The target is a bacterial CdiA-CT RNAse A domain-containing protein from Streptosporangiaceae, shown here as a stretch that may be one domain of a longer protein. CdiA-CT regions are the toxic tips of proteins that some bacteria use against their neighbors.

Target sequence: MPNGILRWEDPAPVKTPTNKEYEPIAAELQKNPNRWAVVAETPDTPEGRRDANRLYNAVKNGYRGFRNDDSGTFQAVTRTITKDGGGKAVLVHVQYVPR

The binder is an antibody Fv, a heavy and a light variable domain. Residues are numbered sequentially along each chain as shown, not by an antibody numbering scheme.

Starting design: VH: QVQLVQSGAEVKKPGSSVKVSCKASGYTSTDVQTHWVRQAPGQGLEWIGYIVLYTGLTEYNQKFKDKATITADESTNTAYMELSSLRSEDTAVYYCARDSNGLAYWGQGTLVTVSS VL: DIQMTQSPSTLSASVGDRVTITCSASSSIDGAHWYQQKPGKAPKLLIYTTDKLASGVPARFSGSGSGTEFTLTISSLQPDDFATYYCHQTWDEPYTFGQGTKVEVK

Nobody has measured binding here: the structures and the effects described below all come from a structure prediction model.

In the starting model, the antibody sits on a helical stretch of the target, around Arg49, Asn53, Asn57 and Asn61, and reaches neighboring loops and strands. This face is rich in positive charge, and the binder meets it with acids. Heavy Asp31 forms a salt bridge with target Arg79, heavy Glu59 with Arg49, and light Asp92 with Arg54 and Arg64. On the light side, Trp91 lies against target Thr18, Tyr63 and Arg64, while Asp30 hydrogen-bonds to the backbone of Arg64. Each step below changes the parent sequence, meaning the best design so far.

## Step 1: light Thr90 to Arg

Here is the call for light Thr90 to Arg: predicted binding is down, and the parent sequence stays. Thr90 sits in CDR-L3, where its small side chain hydrogen-bonds to target Asn61. The model finds no reliable placement for the variant, so its new contacts can't be read. A likely problem is that arginine is far larger than threonine and brings positive charge to a face that already has plenty.

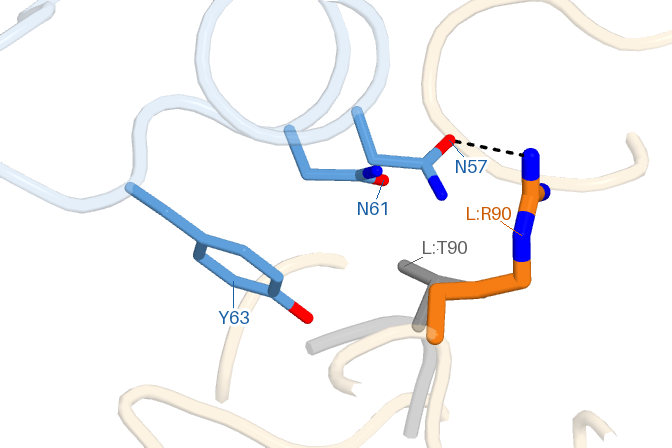
Light Thr90 to Arg, with the old side chain in gray, the new one in orange and target residues Asn57, Asn61 and Tyr63 in blue. Each close-up shows one of several predicted models, with close polar atoms joined by dashes; some don't hold up in repeat predictions, and the text doesn't count them.

## Step 2: light Asp30 to Thr

Once light Asp30 becomes Thr, the binder is predicted to grip the target more loosely than the parent sequence does, so the substitution is dropped. Asp30, in CDR-L1, lies against target Asn19 and Tyr63, and its side chain hydrogen-bonds to the backbone of Arg64. Threonine can still hydrogen-bond, but it has no negative charge to offer near Arg64, which may be what costs it. The variant's own pose is too uncertain to show more.

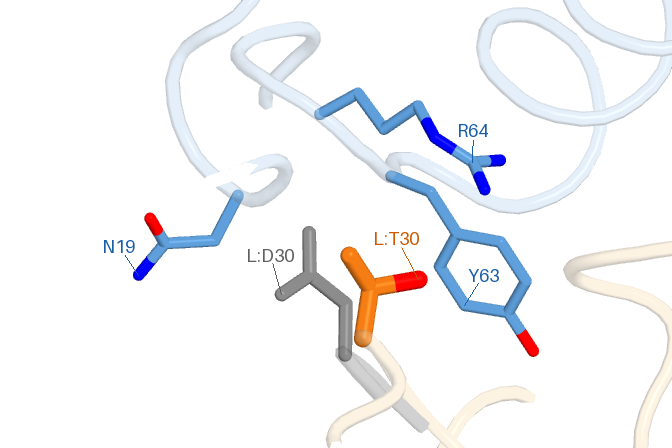
Light Asp30 to Thr, with the variant laid onto the earlier design's pose, near target residues Asn19, Tyr63 and Arg64.

## Step 3: heavy Thr55 to Phe, light Gly31 to Pro, light Glu93 to Asp

Basically, this trio of heavy Thr55 to Phe, light Gly31 to Pro and light Glu93 to Asp pushes predicted binding downward, and the parent sequence is kept. In the parent, heavy Thr55 in CDR-H2 rests on target Arg79. Light Gly31 in CDR-L1 uses its backbone to hydrogen-bond with Tyr63, and light Glu93 in CDR-L3 hydrogen-bonds to Asn53. No trustworthy pose emerges for the triple variant. With three changes made together, the loss can't be assigned to any one of them.

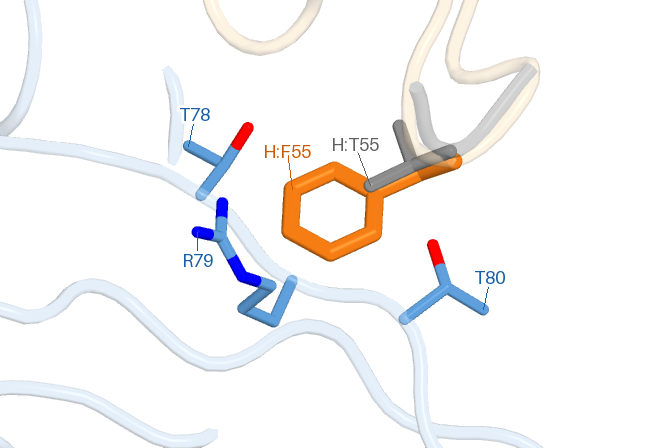
Heavy Thr55 to Phe, with the variant laid onto the earlier design's pose, near target residues Thr78, Arg79 and Thr80.

## Step 4: light Trp91 to Tyr

Light Trp91 to Tyr is expected to improve binding, and it becomes part of the parent sequence. Trp91 in CDR-L3 covers target Thr18, Tyr63 and Arg64, and its backbone hydrogen-bonds to Arg64. Tyrosine keeps that backbone bond and the packing on Tyr63 and Arg64, gives up Thr18, and adds side-chain hydrogen bonds to Asn19 and Arg64. The probable benefit is a ring that still packs but also carries a polar hydroxyl. Elsewhere, heavy Asp31 trades its salt bridge with Arg79 for hydrogen bonds to Thr78, and light Gly31 loses its backbone bond to Tyr63.

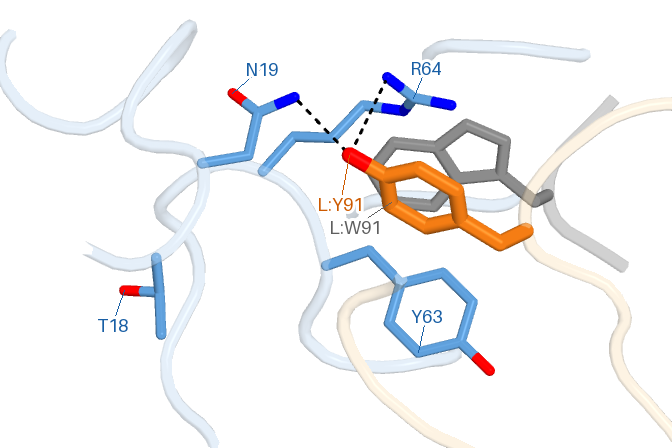
Light Trp91 to Tyr, near target residues Thr18, Asn19, Tyr63 and Arg64.

## Step 5: light Thr90 to Asn

For light Thr90 to Asn, the model expects binding to rise, and the substitution is carried forward. In the current parent, Thr90 hydrogen-bonds to target Tyr63. Asparagine keeps that bond, adds one to Asn61 and packs on Tyr63. Its amide is polar and only modestly larger than threonine's side chain, which probably lets it serve both neighbors without arginine's bulk or charge.

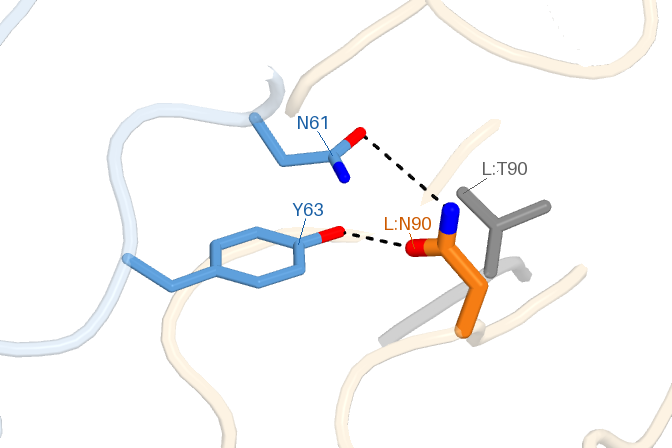
Light Thr90 to Asn, near target residues Asn61 and Tyr63.

## Step 6: light Tyr91 to Asp

Binding to the target is what is examined for the light Tyr91 to Asp variant, and the predicted result is a loss relative to the parent sequence, which stays in place. Tyr91 hydrogen-bonds to target Asn19, packs on Tyr63 and Arg64, and makes a backbone hydrogen bond to Arg64. Aspartate replaces all of that with a salt bridge to Arg64. Meanwhile, light Asp92 loses its own salt bridge with Arg64, and light Asp30 gains one. The new charge pair seems not to make up for the lost aromatic packing.

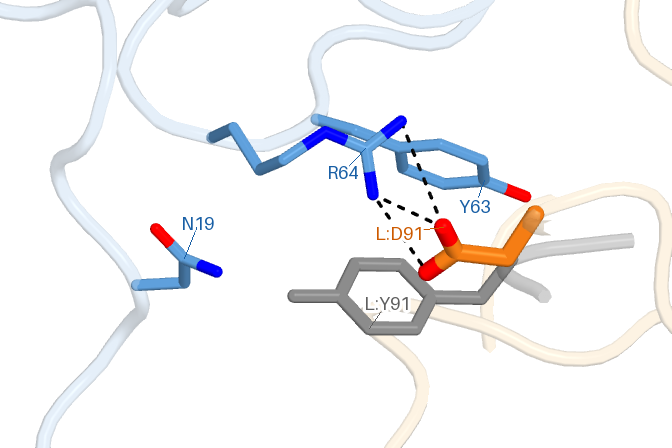
Light Tyr91 to Asp, near target residues Asn19, Tyr63 and Arg64.

## Step 7: light Tyr91 to Lys

Here is the call for light Tyr91 to Lys: predicted binding is sharply down, and the substitution is not kept. The same tyrosine contacts with Asn19, Tyr63 and Arg64 are at stake. Lysine has no ring to lay on Tyr63, and its positive charge would sit near Arg64, where repulsion is likely. The model can't place this variant with confidence, so the clash of charges remains an inference.

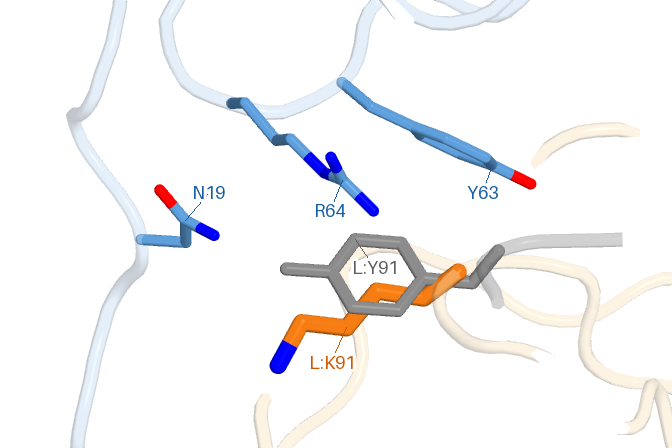
Light Tyr91 to Lys, near target residues Asn19, Tyr63 and Arg64.

## Step 8: light Asp30 to Ile

Once light Asp30 becomes Ile, the binder is predicted to grip the target much more loosely than the parent sequence does, and the change is discarded. Asp30 still packs on target Tyr63 and hydrogen-bonds to the backbone of Arg64. Isoleucine's side chain can neither form that bond nor supply negative charge, a plausible reason for the large drop. Again, the pose is too unsure to reveal what replaces the old contacts.

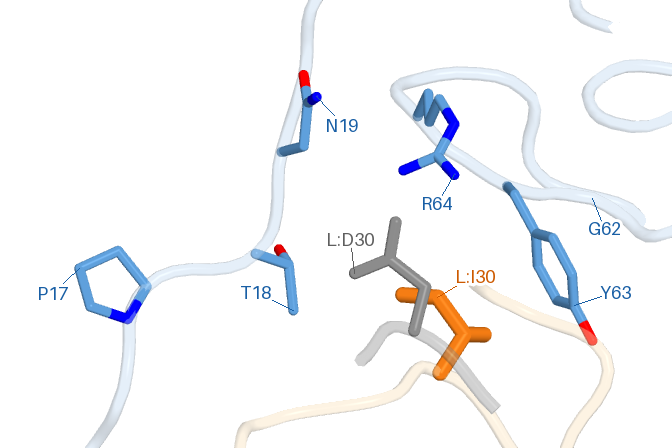
Light Asp30 to Ile, near target residues Pro17, Thr18, Asn19, Gly62, Tyr63 and Arg64.

## Step 9: light Gly31 to Tyr

Basically, light Gly31 to Tyr pushes predicted binding a long way downward, and the parent sequence keeps its glycine. In the parent, Gly31 has only a marginal contact with target Tyr63, so little is lost directly. The trouble may be size: a large ring appears where there was no side chain at all, next to residues that already have good contacts. The variant has no dependable pose to confirm this.

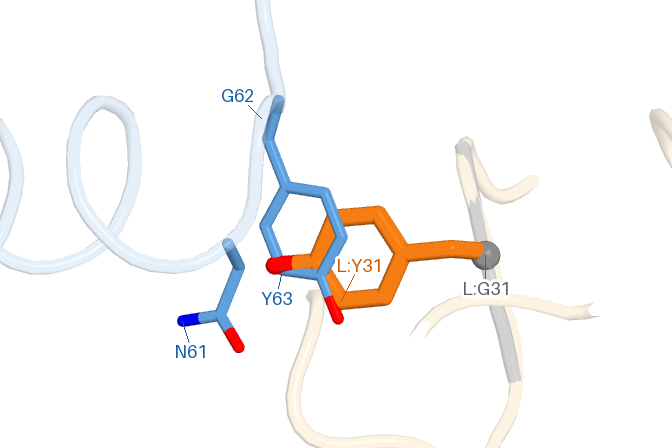
Light Gly31 to Tyr, with the variant laid onto the earlier design's pose, near target residues Asn61, Gly62 and Tyr63.

## Step 10: heavy Asp99 to Leu

Heavy Asp99 to Leu is expected to weaken binding, so it is left behind. Asp99 in CDR-H3 forms a salt bridge with target Lys60, along with a backbone hydrogen bond to the same residue. Leucine only grazes Tyr56, Asn57, Lys60 and Asn61. Several light-chain and heavy-chain contacts rearrange, including new hydrogen bonds from light His33 and Thr49 to Asn61, but they don't appear to compensate. An uncharged side chain simply can't pair with lysine's charge.

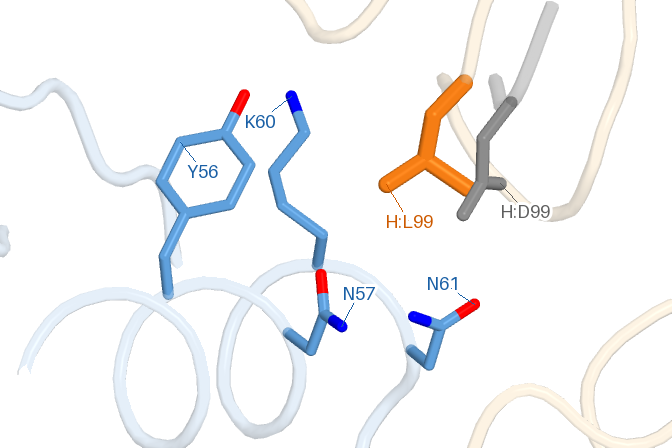
Heavy Asp99 to Leu, near target residues Tyr56, Asn57, Lys60 and Asn61.

## Step 11: light Asn90 to Ile

For light Asn90 to Ile, the model expects binding to fall, and asparagine stays. Asn90 hydrogen-bonds to target Asn61 and Tyr63 and packs on the tyrosine. Isoleucine is left with faint contact to both. Its side chain is purely hydrocarbon, so the likely cost is the loss of those polar bonds.

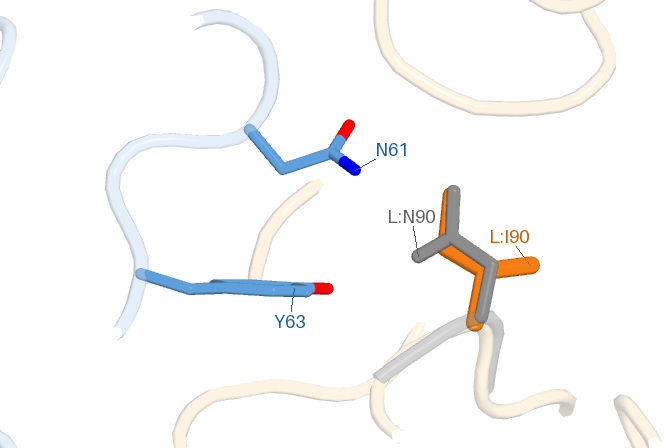
Light Asn90 to Ile, near target residues Asn61 and Tyr63.

## Step 12: heavy Thr30 to Glu, heavy Thr55 to Asn, heavy Asn101 to Val

Binding to the target is what is examined for the variant combining heavy Thr30 to Glu, heavy Thr55 to Asn and heavy Asn101 to Val, and the predicted result is a gain over the parent sequence. All three are carried forward. Thr30, in CDR-H1, has no steady contact, whereas Glu30 forms a salt bridge with target Arg79. Asn55 keeps the packing on Arg49 and adds a backbone hydrogen bond to it. Val101, in CDR-H3, packs on Lys60, which Asn101 only brushes. Each change comes with a fuller contact, but the trio was tested together, so the gain can't be divided among them.

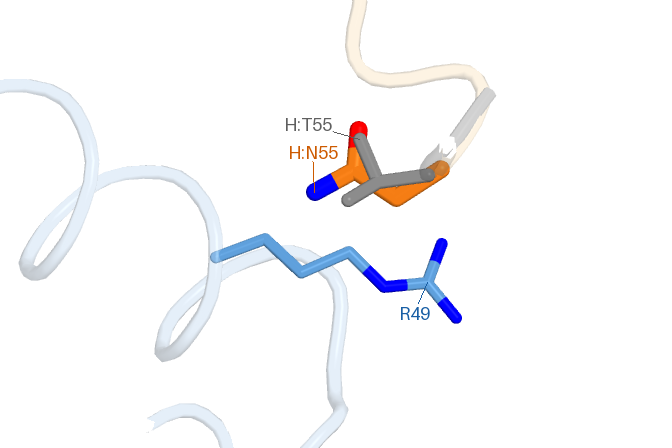
Heavy Thr55 to Asn, near target residue Arg49.

## Step 13: heavy Ser100 to Phe, light Tyr91 to Val, light Tyr95 to Gln

Here is the call for heavy Ser100 to Phe, light Tyr91 to Val and light Tyr95 to Gln together: predicted binding is down, and the parent sequence stands. Phe100 retains the backbone hydrogen bond to target Lys60. Val91 keeps its backbone bond to Arg64 and some packing on Tyr63, but loses the hydrogen bond to Asn19 and the packing on Arg64. Gln95 gives up a slight contact with Asn57. The visible losses are greatest at light 91, though the combination doesn't prove that this is the cause.

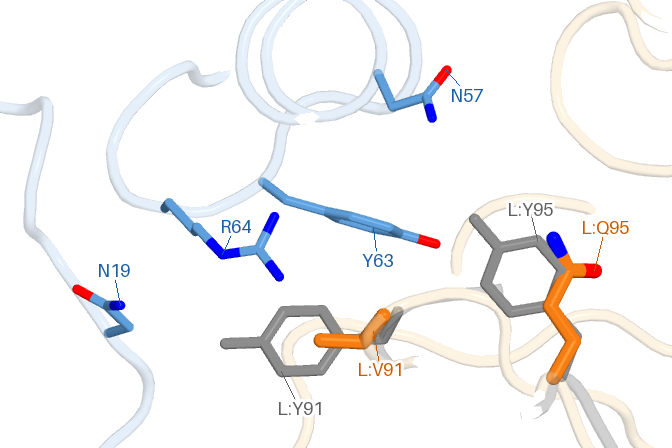
Light Tyr91 to Val and light Tyr95 to Gln, near target residues Asn19, Asn57, Tyr63 and Arg64.

## Step 14: heavy Tyr50 to Ile, heavy Tyr54 to Phe, heavy Leu57 to Glu

Once heavy Tyr50 becomes Ile, Tyr54 becomes Phe and Leu57 becomes Glu, the binder is predicted to grip the target far more loosely than the parent sequence does. None is kept. All three sit in CDR-H2. Ile50 loses the hydrogen bond to target Asn53, and Phe54 swaps a hydrogen bond with Thr78 for packing on Arg79. Glu57 abandons the packing on Arg49, Arg50 and Asn53 for a hydrogen bond to Thr80. Losing polar groups at two positions and a greasy one at the third probably hurts, but the shares are unknown.

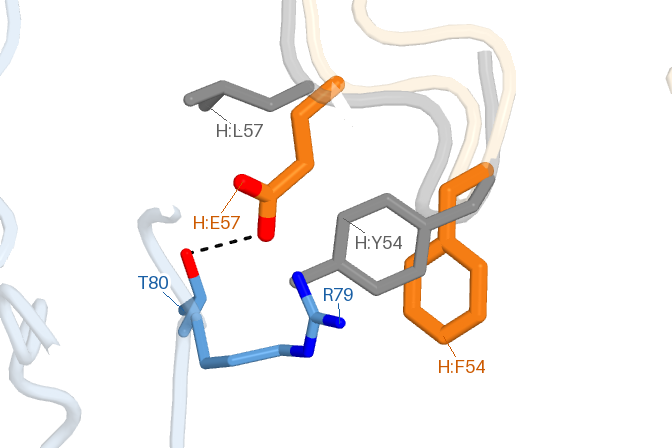
Heavy Leu57 to Glu and heavy Tyr54 to Phe, with the old binder laid onto the new pose, near target residues Arg79 and Thr80.

## Step 15: light Asn90 to Leu

Basically, light Asn90 to Leu pushes predicted binding downward, and the parent sequence is unchanged. As with isoleucine, the hydrogen bonds to target Asn61 and Tyr63 disappear and only light contact remains. Leucine's nonpolar side chain can't replace them. On the heavy chain, Asn55 also loses its backbone bond to Arg49, and Val101 its packing on Lys60.

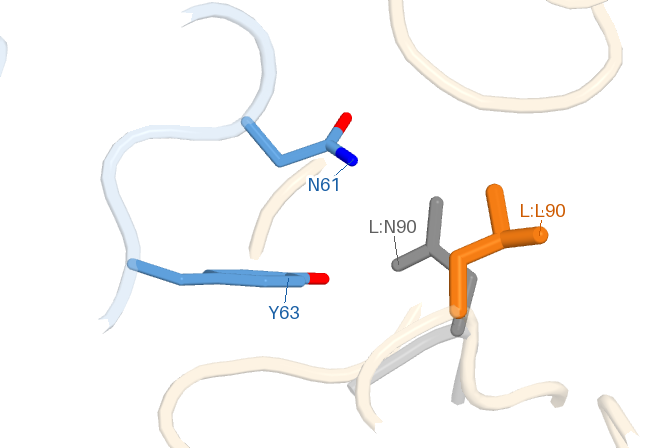
Light Asn90 to Leu, near target residues Asn61 and Tyr63.

## Step 16: heavy Glu59 to Tyr

Heavy Glu59 to Tyr is expected to leave binding about as it is, and the parent sequence keeps glutamate. Glu59, in CDR-H2, packs on target Arg50 and forms a salt bridge with it. Tyrosine packs there too and replaces the salt bridge with a hydrogen bond, while light Glu93 picks up a salt bridge to Arg50. These exchanges may roughly balance.

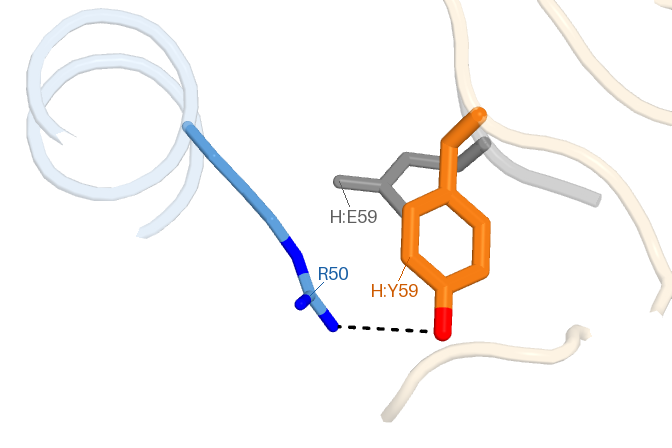
Heavy Glu59 to Tyr, near target residue Arg50.

## The design that results

The best design is the one from step 12. It carries light Trp91 to Tyr and Thr90 to Asn, plus heavy Thr30 to Glu, Thr55 to Asn and Asn101 to Val, and its predicted binding is far better than the starting design's.

Final design: VH: QVQLVQSGAEVKKPGSSVKVSCKASGYTSEDVQTHWVRQAPGQGLEWIGYIVLYNGLTEYNQKFKDKATITADESTNTAYMELSSLRSEDTAVYYCARDSVGLAYWGQGTLVTVSS VL: DIQMTQSPSTLSASVGDRVTITCSASSSIDGAHWYQQKPGKAPKLLIYTTDKLASGVPARFSGSGSGTEFTLTISSLQPDDFATYYCHQNYDEPYTFGQGTKVEVK

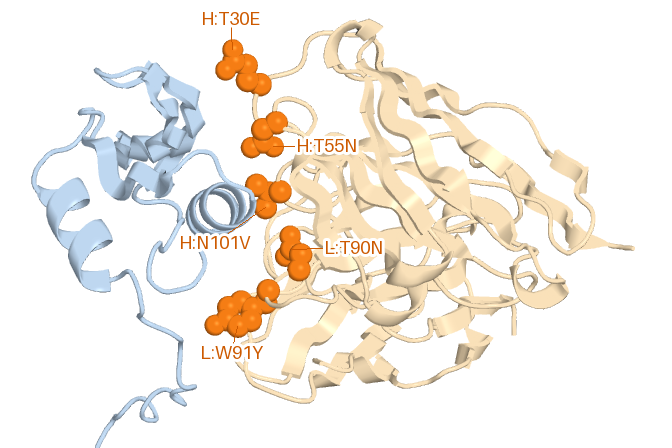
The whole final complex, with the target in pale blue, the binder in pale orange, and the side chains that differ from the start as orange spheres.

## What this target wants from a binder

The predictions favor a light chain that meets target Asn61, Tyr63 and Arg64 with a precise mix of polarity and aromaticity. Light 90 wants a compact polar side chain: asparagine is favored over threonine, and arginine, isoleucine and leucine all fare worse than the parents they were tested in. Light 91 wants tyrosine, which outdoes tryptophan; aspartate falls short and lysine far short, while valine appears only in a losing combination. Light 30 wants aspartate, since both threonine and isoleucine lose ground. Light 31 is best left as glycine: tyrosine is strongly disfavored, and proline is seen only in a losing trio.

On the heavy chain, acids suit the target's basic residues. Asp99 facing Lys60 is favored over leucine, and Glu30 facing Arg79 arrives with a winning trio, so its own share is unproven. The same doubt covers Asn55 near Arg49 and Val101 near Lys60. Heavy 59 is tolerant, with glutamate and tyrosine about equal near Arg50. Tyr50, Tyr54 and Leu57 look worth keeping, though they were only changed together.

What to avoid, on these predictions, is added positive charge at light 90 or 91, greasy side chains where light 30, light 90 or heavy 99 makes polar contacts, and bulk at light 31. A salt bridge is not a cure-all either: at light 91, gaining one with Arg64 doesn't make up for losing tyrosine.